The target was an MD-2-related lipid-recognition domain-containing protein from the 50 kb inversion clade.

Target sequence: MSCGDHFHATSTKMATHSSTTLYFSFCLTLITFTLSSFHAQAGFHAPHPSFRYCDTNAAYAVKVKGVEILPDPVERGVPFTFKIPAYTPEPIQSGDLIYEISYVGVEGPPAIFLHDLCEETPCPVPAGNFMLVHTELLPPYTPPGTYDVKLTFKDHKEKLLTCITFPFKIGATSAI

Starting binder sequence: SRERREALRLFEEGSRVLAYSFISYANLLQRHGGLLSEGQKEAAREAMAEIRRSHRELKRAYAEFLAQ

Computed backbone of the complex, before any changes:
């Protein structure tokens, strides 16, 4: 049908090759997809997950320099720590950190955590570099998998200082 | 106040319970749906819809509480 026809040079070429060729292409795609997933999860303990700003066009006052999650992956029943180095051009008297945590692969309601800025760093925060340090303990019933975090940082007047997203992983093993 | 912090903590715990319950139902359907009758699948979907609605109501109450 499309094996060796004119359209092989145009658009249907791959669908009509020999079944061996199609088989290899399909299997290689599946293998590379699964290997990439295993490498991303099993191969390296990437201690510095990337983050993104919620709006890449926004001029956020607070500049985030990274997100570190310890341990990585997080274990249920064991405290873990987010370390978030940042910079502020002006002092911050006080504020709120709102974490919305969603499970990857499911379009469901997020878990919500509200934290006082001054519990994660000394306040007032002077202009310059500072570090947000948050320790949390997840209940034993927390489903394992990959989660996306949205962190919204507001000052005491509700001014949006920054908004970032980053992933973290919760391992299947309970540390007990 | 201490009572205000306790109420905020309970709102946040409620959001986590709802989120995690939703994930559990979703995993049941996705990973083990072959073990379920069509009626059991429909009941799970109905539970998930109710969890979404309850979460919206919780967020509204939480936002109203924060504005006090």

Every structure and effect described here was predicted by computation, and none was measured.

## Mutant 1: I23R

The replacement I23R, in the binder's first helix, was predicted to be severely damaging. Ile23 had rested against Tyr103 and Pro143 of the target, whereas the arginine mutant could not be placed on the target with confidence. A charged side chain was probably a poor match for these two largely nonpolar rings. The starting design remained the running best.

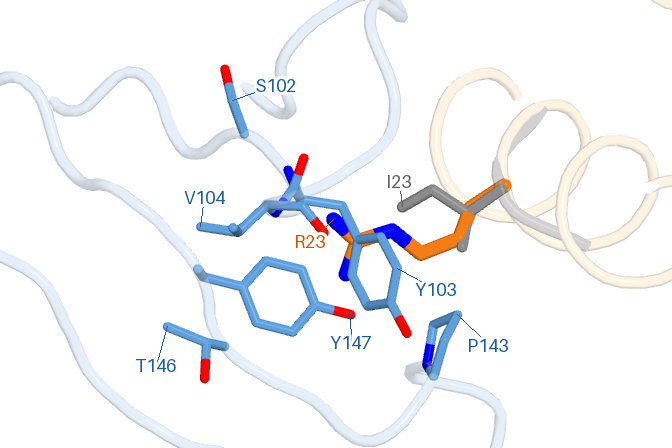
I23R laid onto the earlier design's pose, with the old side chain in gray, the new one in orange, and target residues including Tyr103, Pro143 and Tyr147 in blue. Each close-up shows one of several predicted models, with close polar atoms joined by dashes; the text counts only contacts that most of the models share.

## Mutant 2: R16M

With R16M, also in the first helix, predicted affinity increased greatly. Arg16 had lain against the target's strand residues Ala111 and Phe113, while Met16 met Pro139 in a target loop. The binder's Glu12 also stopped packing against target Leu114. All the partners of position 16 were hydrophobic, so the gain plausibly came from exchanging a charge for a flexible, nonpolar chain. This mutant became the running best.

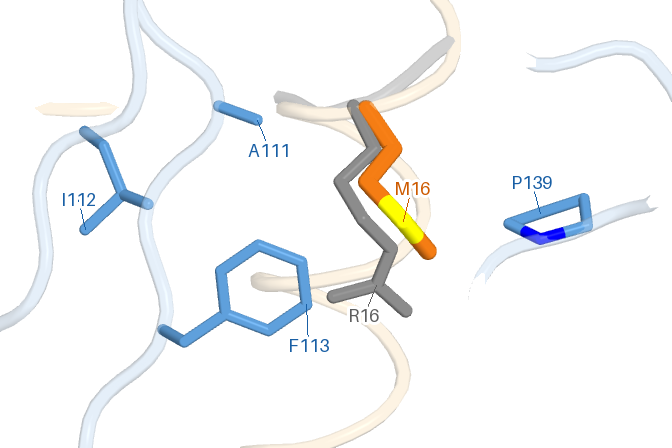
R16M beside target residues Ala111, Phe113 and Pro139.

## Mutant 3: S15T and N27L

Together, S15T and N27L in the first helix were predicted to be beneficial. Like the serine, Thr15 touched target Ile112 and hydrogen-bonded to its backbone. Asn27 had only grazed target Tyr103 and Val106, but Leu27 settled against Tyr103. Elsewhere, binder Ala19 gained contact with target Pro110, and binder Tyr62 lost contact with Ile112. Leucine against an aromatic ring offered a likely explanation, although neither replacement was tested alone. Both were carried forward.

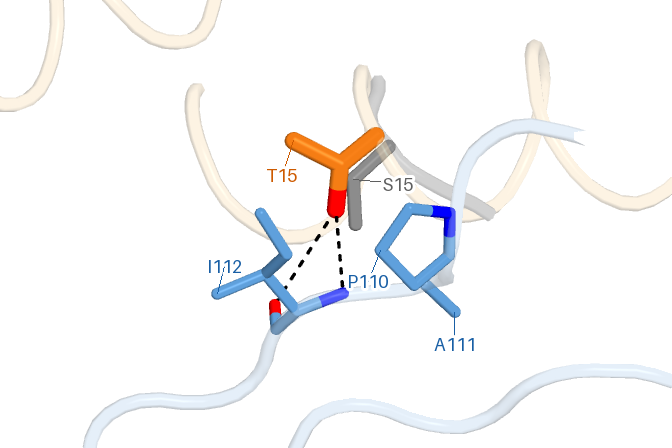
S15T with target residues Pro110, Ala111 and Ile112.

## Mutant 4: T15S and Y20P

The mutant carrying T15S and Y20P was predicted to bind more weakly than the running best. Ser15 kept the hydrogen bond to target Ile112 but lost the packing. Tyr20 had covered Pro139, Tyr141 and Thr142 of a target loop, of which Pro20 reached only Tyr141. Proline, lacking an amide hydrogen, may also have strained the first helix. A new salt bridge from binder Arg9 to target Glu136 did not compensate, and the pair was dropped.

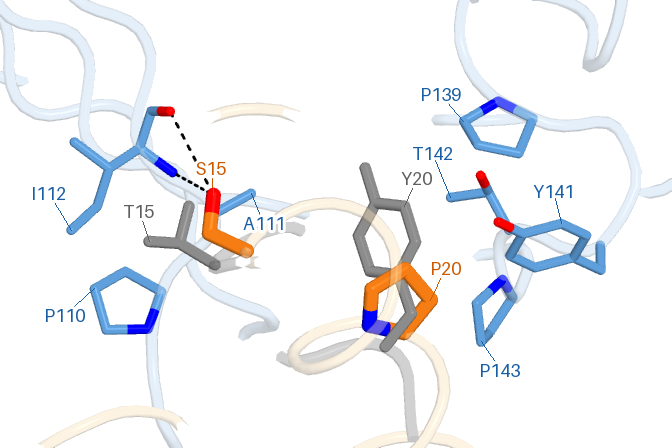
Y20P and T15S with target residues including Ile112, Pro139, Tyr141 and Thr142.

## Mutant 5: F22L

Predicted affinity decreased sharply with F22L. From the first helix, Phe22 had spanned Val106, Gly108 and Pro109 of a target loop. Leu22 retained only the last two, and the binder's His55 no longer packed against target Pro110. Hydrophobicity alone was apparently insufficient here, perhaps because a flat ring lies along exposed loop backbone better than a branched chain does. Phe22 was retained.

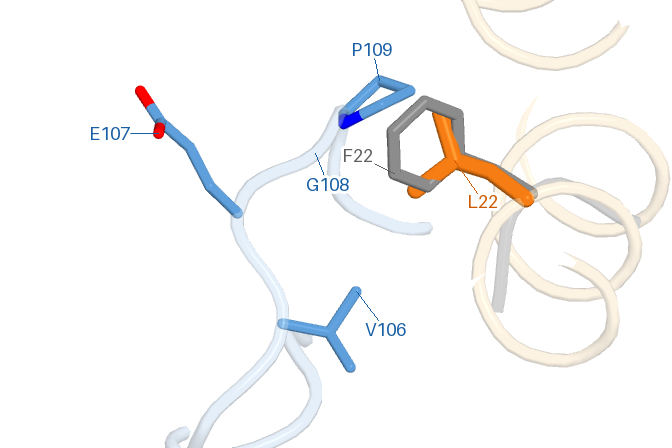
F22L beside the target segment from Val106 to Pro109.

## Mutant 6: I23Y and I51F

Pairing I23Y with the second-helix replacement I51F was predicted to be deleterious. Tyr23 gave up target Pro143 but touched Ser102, Tyr103, Val106, Gly108 and Tyr147, and hydrogen-bonded to the target backbone at Ile101 and Pro109. Ile51 had only brushed target Pro109, and Phe51 found no lasting partner. The wider reach of tyrosine may have reflected crowding, though its effect could not be separated from that of I51F. Neither was kept.

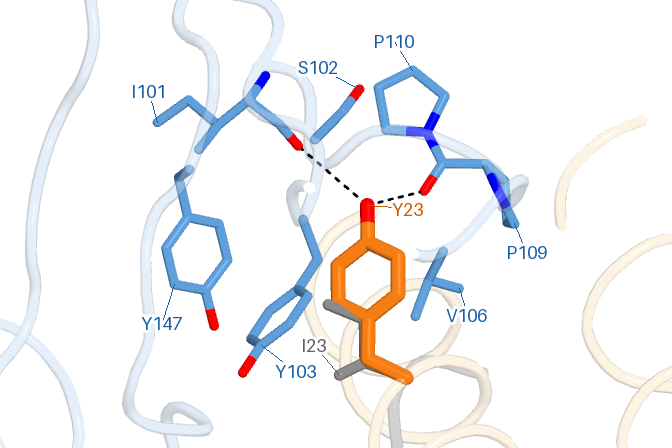
I23Y among target residues including Ile101, Tyr103, Pro109 and Tyr147.

## Mutant 7: A19F

A19F, in the first helix, was predicted to be neutral. Ala19 had sat against target Pro110 and Ala111, and Phe19 extended further to Ile101, Ser102 and Tyr147. Binder Tyr20 gained a hydrogen bond to target Thr142, and binder Phe22 a contact with target Glu107. There was evidently room for a ring, but the contacts did not explain why filling it brought no gain. The running best kept alanine.

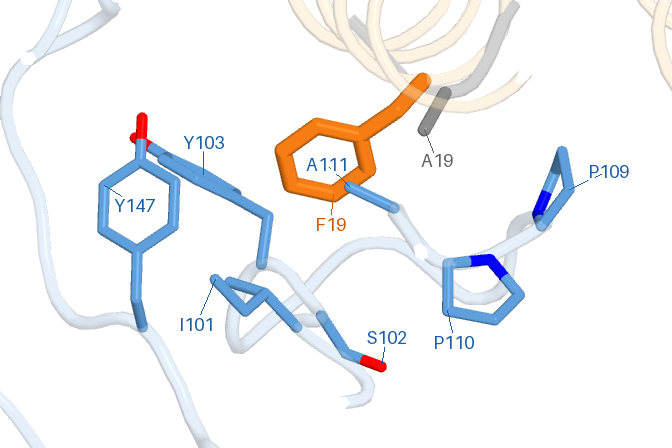
A19F, with the old binder laid onto the new pose, near target Ile101, Ser102, Pro110, Ala111 and Tyr147.

## Mutant 8: A19V and Y62V

When A19V was combined with Y62V in the second helix, predicted affinity decreased. Val19 added target Pro109 to the alanine's partners, while Val62 lost the tyrosine's faint contact with target Ile112 and Leu114. Binder Thr15 lost both its hydrogen bond and its packing with Ile112. That loosened hold on the target strand may have been the cost, but either valine could have caused it. Both were discarded.

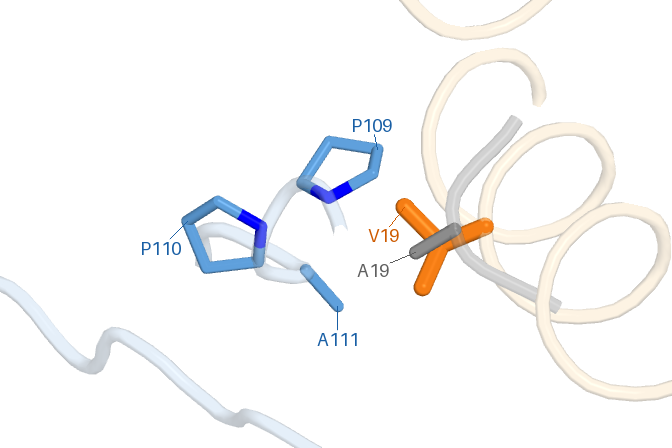
A19V against target residues Pro109, Pro110 and Ala111.

## Mutant 9: R31E

The charge reversal R31E was predicted to be tolerated, with no clear gain or loss. Arg31, late in the first helix, had hydrogen-bonded to target Tyr103, whereas Glu31 made no persistent contact with the target. The bond apparently contributed little, as is common where water competes for the same groups. The running best was unchanged.

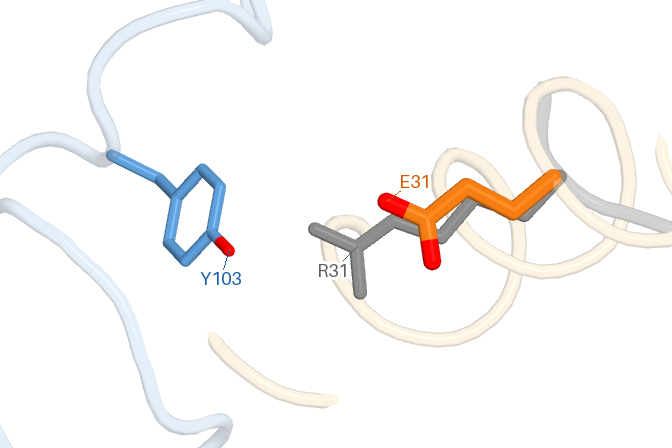
R31E and target residue Tyr103.

## Mutant 10: E12M and I23W

E12M and I23W, both in the first helix, were jointly predicted to be damaging. Glu12 had touched target Phe113 and hydrogen-bonded to the backbone of Leu114; Met12 lay against Ile112 and Leu114 without that bond. Trp23 kept the isoleucine's partners and added target Ser102, Ala111 and Tyr147. Binder Leu27 gained target Pro143, while binder Met16 lost Pro139. The missing hydrogen bond, the bulk of tryptophan or both could have been responsible, and the pair was set aside.

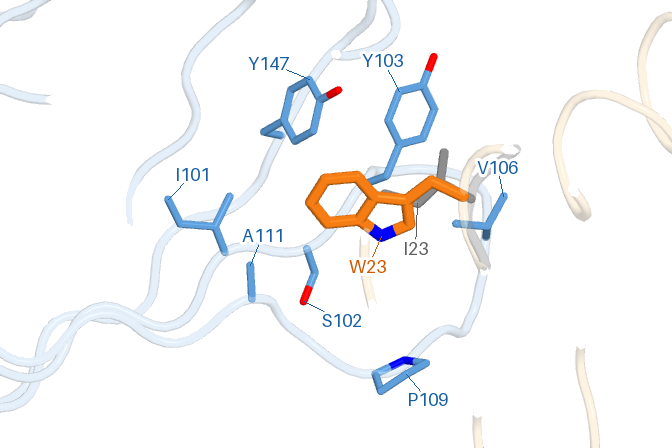
I23W among target residues including Ser102, Tyr103, Ala111 and Tyr147.

## Mutant 11: F22Y

Predicted affinity was essentially unchanged by F22Y. Tyr22 preserved the ring's contacts with target Val106, Gly108 and Pro109, and also touched Glu107 and hydrogen-bonded to its backbone. The new bond may only have repaid the cost of stripping water from the hydroxyl group. Phenylalanine stayed in the running best.

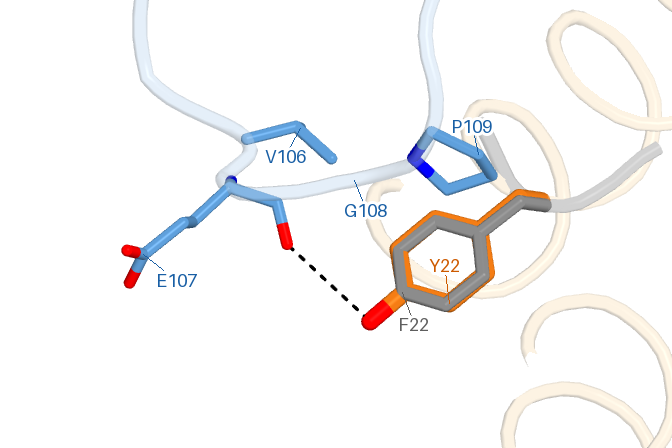
F22Y with target residues Val106, Glu107, Gly108 and Pro109.

## Mutant 12: L8K

L8K, early in the first helix, was predicted to be advantageous. Leu8 had made no stable contact with the target, but Lys8 lay against target Leu114 and hydrogen-bonded to its backbone. Binder Phe11 also came to rest on target Ile112 and Leu114, and binder Thr15 on Ala111. Lysine's long chain and terminal amine probably helped to secure this end of the helix along the strand. The mutant became the running best.

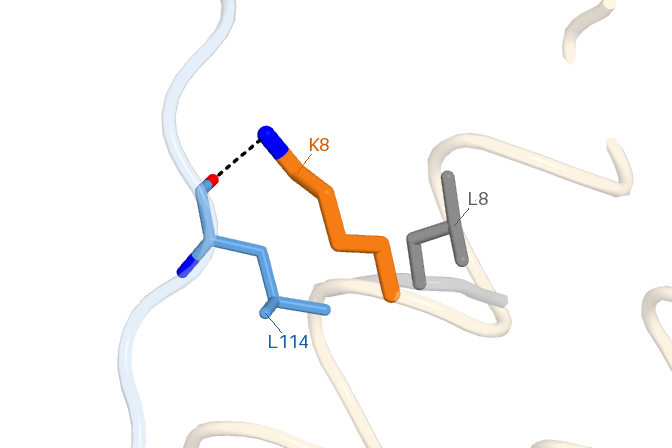
L8K beside target residue Leu114.

## Mutant 13: F22E

The F22E mutant was predicted to bind more weakly. In the running best, Phe22 covered the target loop from Val106 through Pro109, whereas Glu22 reached only Gly108 and Pro109. A carboxylate presumably made a poor substitute for the broad face of a ring, and its charge may have been unwelcome near target Glu107. The replacement was not adopted.

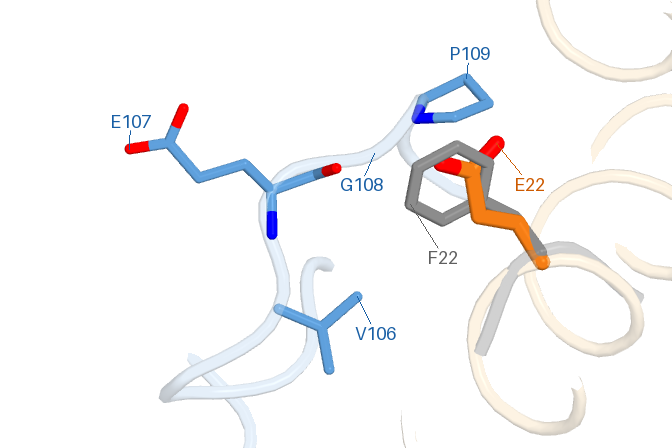
F22E alongside target residues Val106 through Pro109.

## Mutant 14: R52S and H55F

The second-helix pair R52S and H55F was predicted to be neutral. Ser52 lost the arginine's hydrogen bond to the backbone of target Glu107 and only skimmed Pro109. Phe55 lost the histidine's bond to the backbone of target Pro110, but still covered Pro109 and Pro110 and added Ile112. The binder shifted on the target, and its Lys59 left Ile112. New nonpolar contact may have offset the lost bonds, or those bonds may have mattered little. Neither replacement was carried forward.

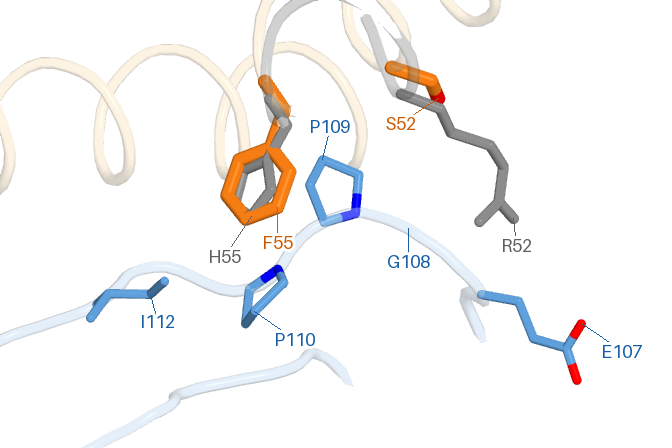
H55F and R52S with target residues including Glu107, Pro109, Pro110 and Ile112.

## Mutant 15: M16L

M16L left predicted affinity about where it was. Leu16 maintained the methionine's contact with target Pro139 and added Ala111, while binder Tyr20 gained a hydrogen bond to target Thr142. Taken with R16M, this suggested that nonpolar character mattered more at position 16 than exact shape. Met16 was retained.

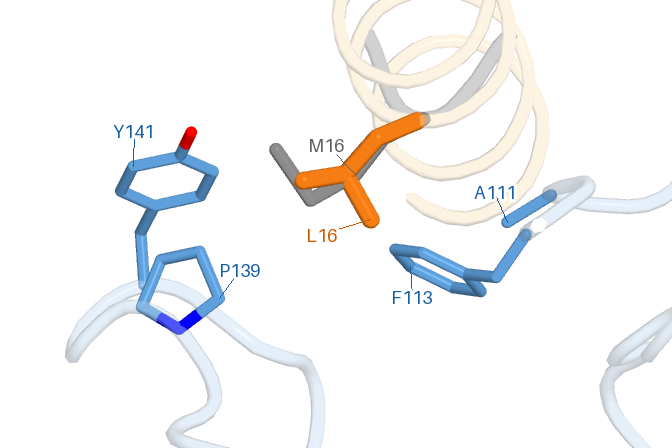
M16L near target residues Ala111, Phe113, Pro139 and Tyr141.

## Mutant 16: F22Y with Lys8 present

Made again, now in the running best that carried Lys8, F22Y was predicted to be neutral. Both rings covered target Val106 through Pro109, and tyrosine added a hydrogen bond to the backbone of Glu107. The agreement between the two backgrounds suggested that the ring did the useful work and the hydroxyl was dispensable. Phe22 stayed.

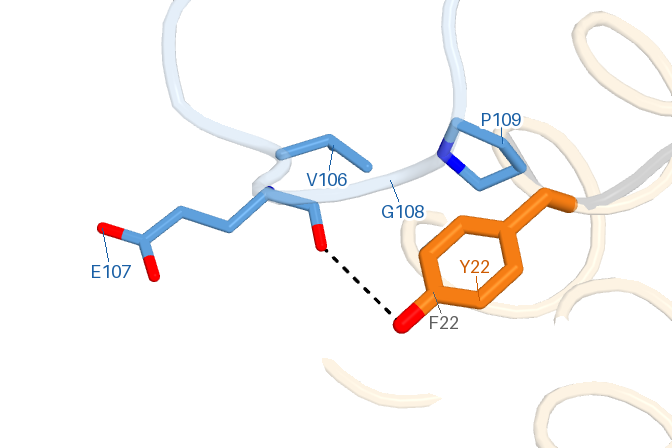
F22Y, with the old binder laid onto the new pose, beside target Val106 through Pro109.

## Mutant 17: F22H

F22H was predicted to be tolerated, with little change either way. Of the four target loop residues under Phe22, His22 kept only Pro109, and binder Arg52 lost its hydrogen bond to target Glu107. The contacts did not account for this outcome, since leucine and glutamate had kept more of the loop yet fared worse. What histidine shared with phenylalanine and tyrosine was a flat aromatic ring, which may have been the deciding feature. The running best stood.

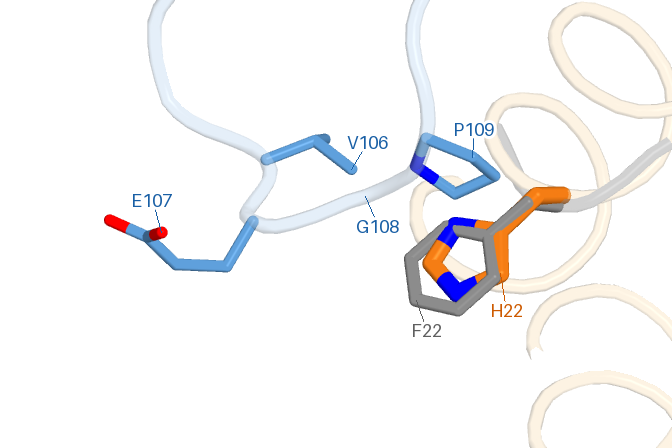
F22H next to target residues Val106, Glu107, Gly108 and Pro109.

## Mutant 18: E12D and A19L

The combination of E12D and A19L was predicted to be strongly deleterious. The shorter Asp12 still touched target Phe113 but lost the hydrogen bond to Leu114, and Leu19 kept target Ala111 but lost Pro110. The binder moved, bringing its Thr15 against target Phe113 and its Arg52 against Pro109. Binder Lys8 no longer packed against Leu114, nor Phe11 against Ile112 and Leu114.

Aspartate may have been too short to reach the strand backbone, or branched leucine may have displaced the helix. Size alone at position 19 was an unlikely cause, because phenylalanine had been tolerated there. Neither replacement was kept.

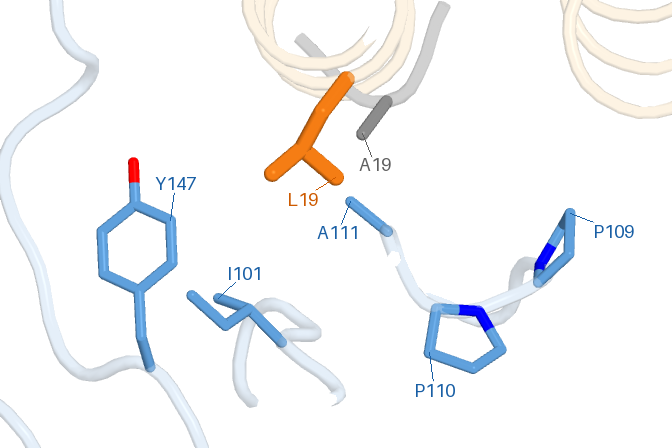
A19L among target residues Ile101, Pro109, Pro110, Ala111 and Tyr147.

## The best design and what the predictions favored

The best design overall was mutant 12, which carried L8K, S15T, R16M and N27L. It was predicted to bind much more tightly than the starting design, through a confidently modelled interface.

Final binder sequence: SRERREAKRLFEEGTMVLAYSFISYALLLQRHGGLLSEGQKEAAREAMAEIRRSHRELKRAYAEFLAQ

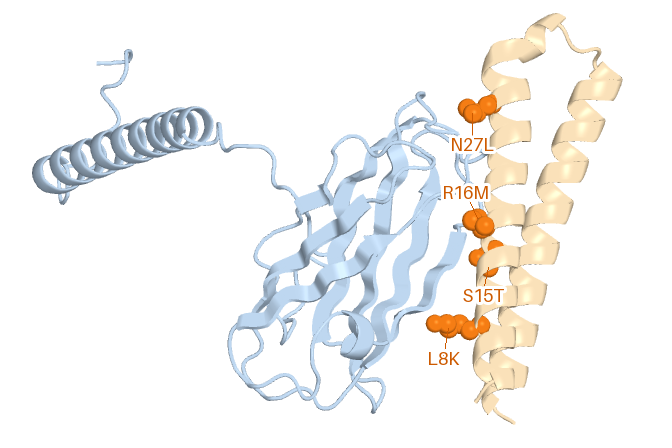
The whole final complex, with the target in pale blue, the binder in pale orange and the side chains that differ from the start as orange spheres.

The predictions favored a helix that met the target strand from Ala111 to Leu114 with both packing and hydrogen bonds to the backbone. Binder Lys8, Glu12 and Thr15 supplied these bonds, with Phe11 packing alongside. Of these residues, only Lys8 was shown to help on its own, but every mutant that lost the bond from position 12 or 15 was predicted to bind more weakly.

Further along the helix, the preference was for nonpolar side chains of suitable shape: methionine or leucine at position 16 against target Pro139, an aromatic ring at 22 over the target loop from Val106 to Pro109, and isoleucine at 23 against target Tyr103 and Pro143. Tyrosine at 20 and leucine at 27 were supported only by paired replacements, and alanine sufficed at 19. The hydrogen bonds from binder positions 31, 52 and 55 appeared replaceable.

The clearest choices to avoid were arginine at 16 or 23 and leucine or glutamate at 22. Paired replacements also cast doubt on proline at 20, large aromatics at 23, valine or leucine at 19, and aspartate or methionine at 12. Extra contacts often brought no predicted gain, and the predictions favored matching each side chain's polarity and shape to the patch of target it faced.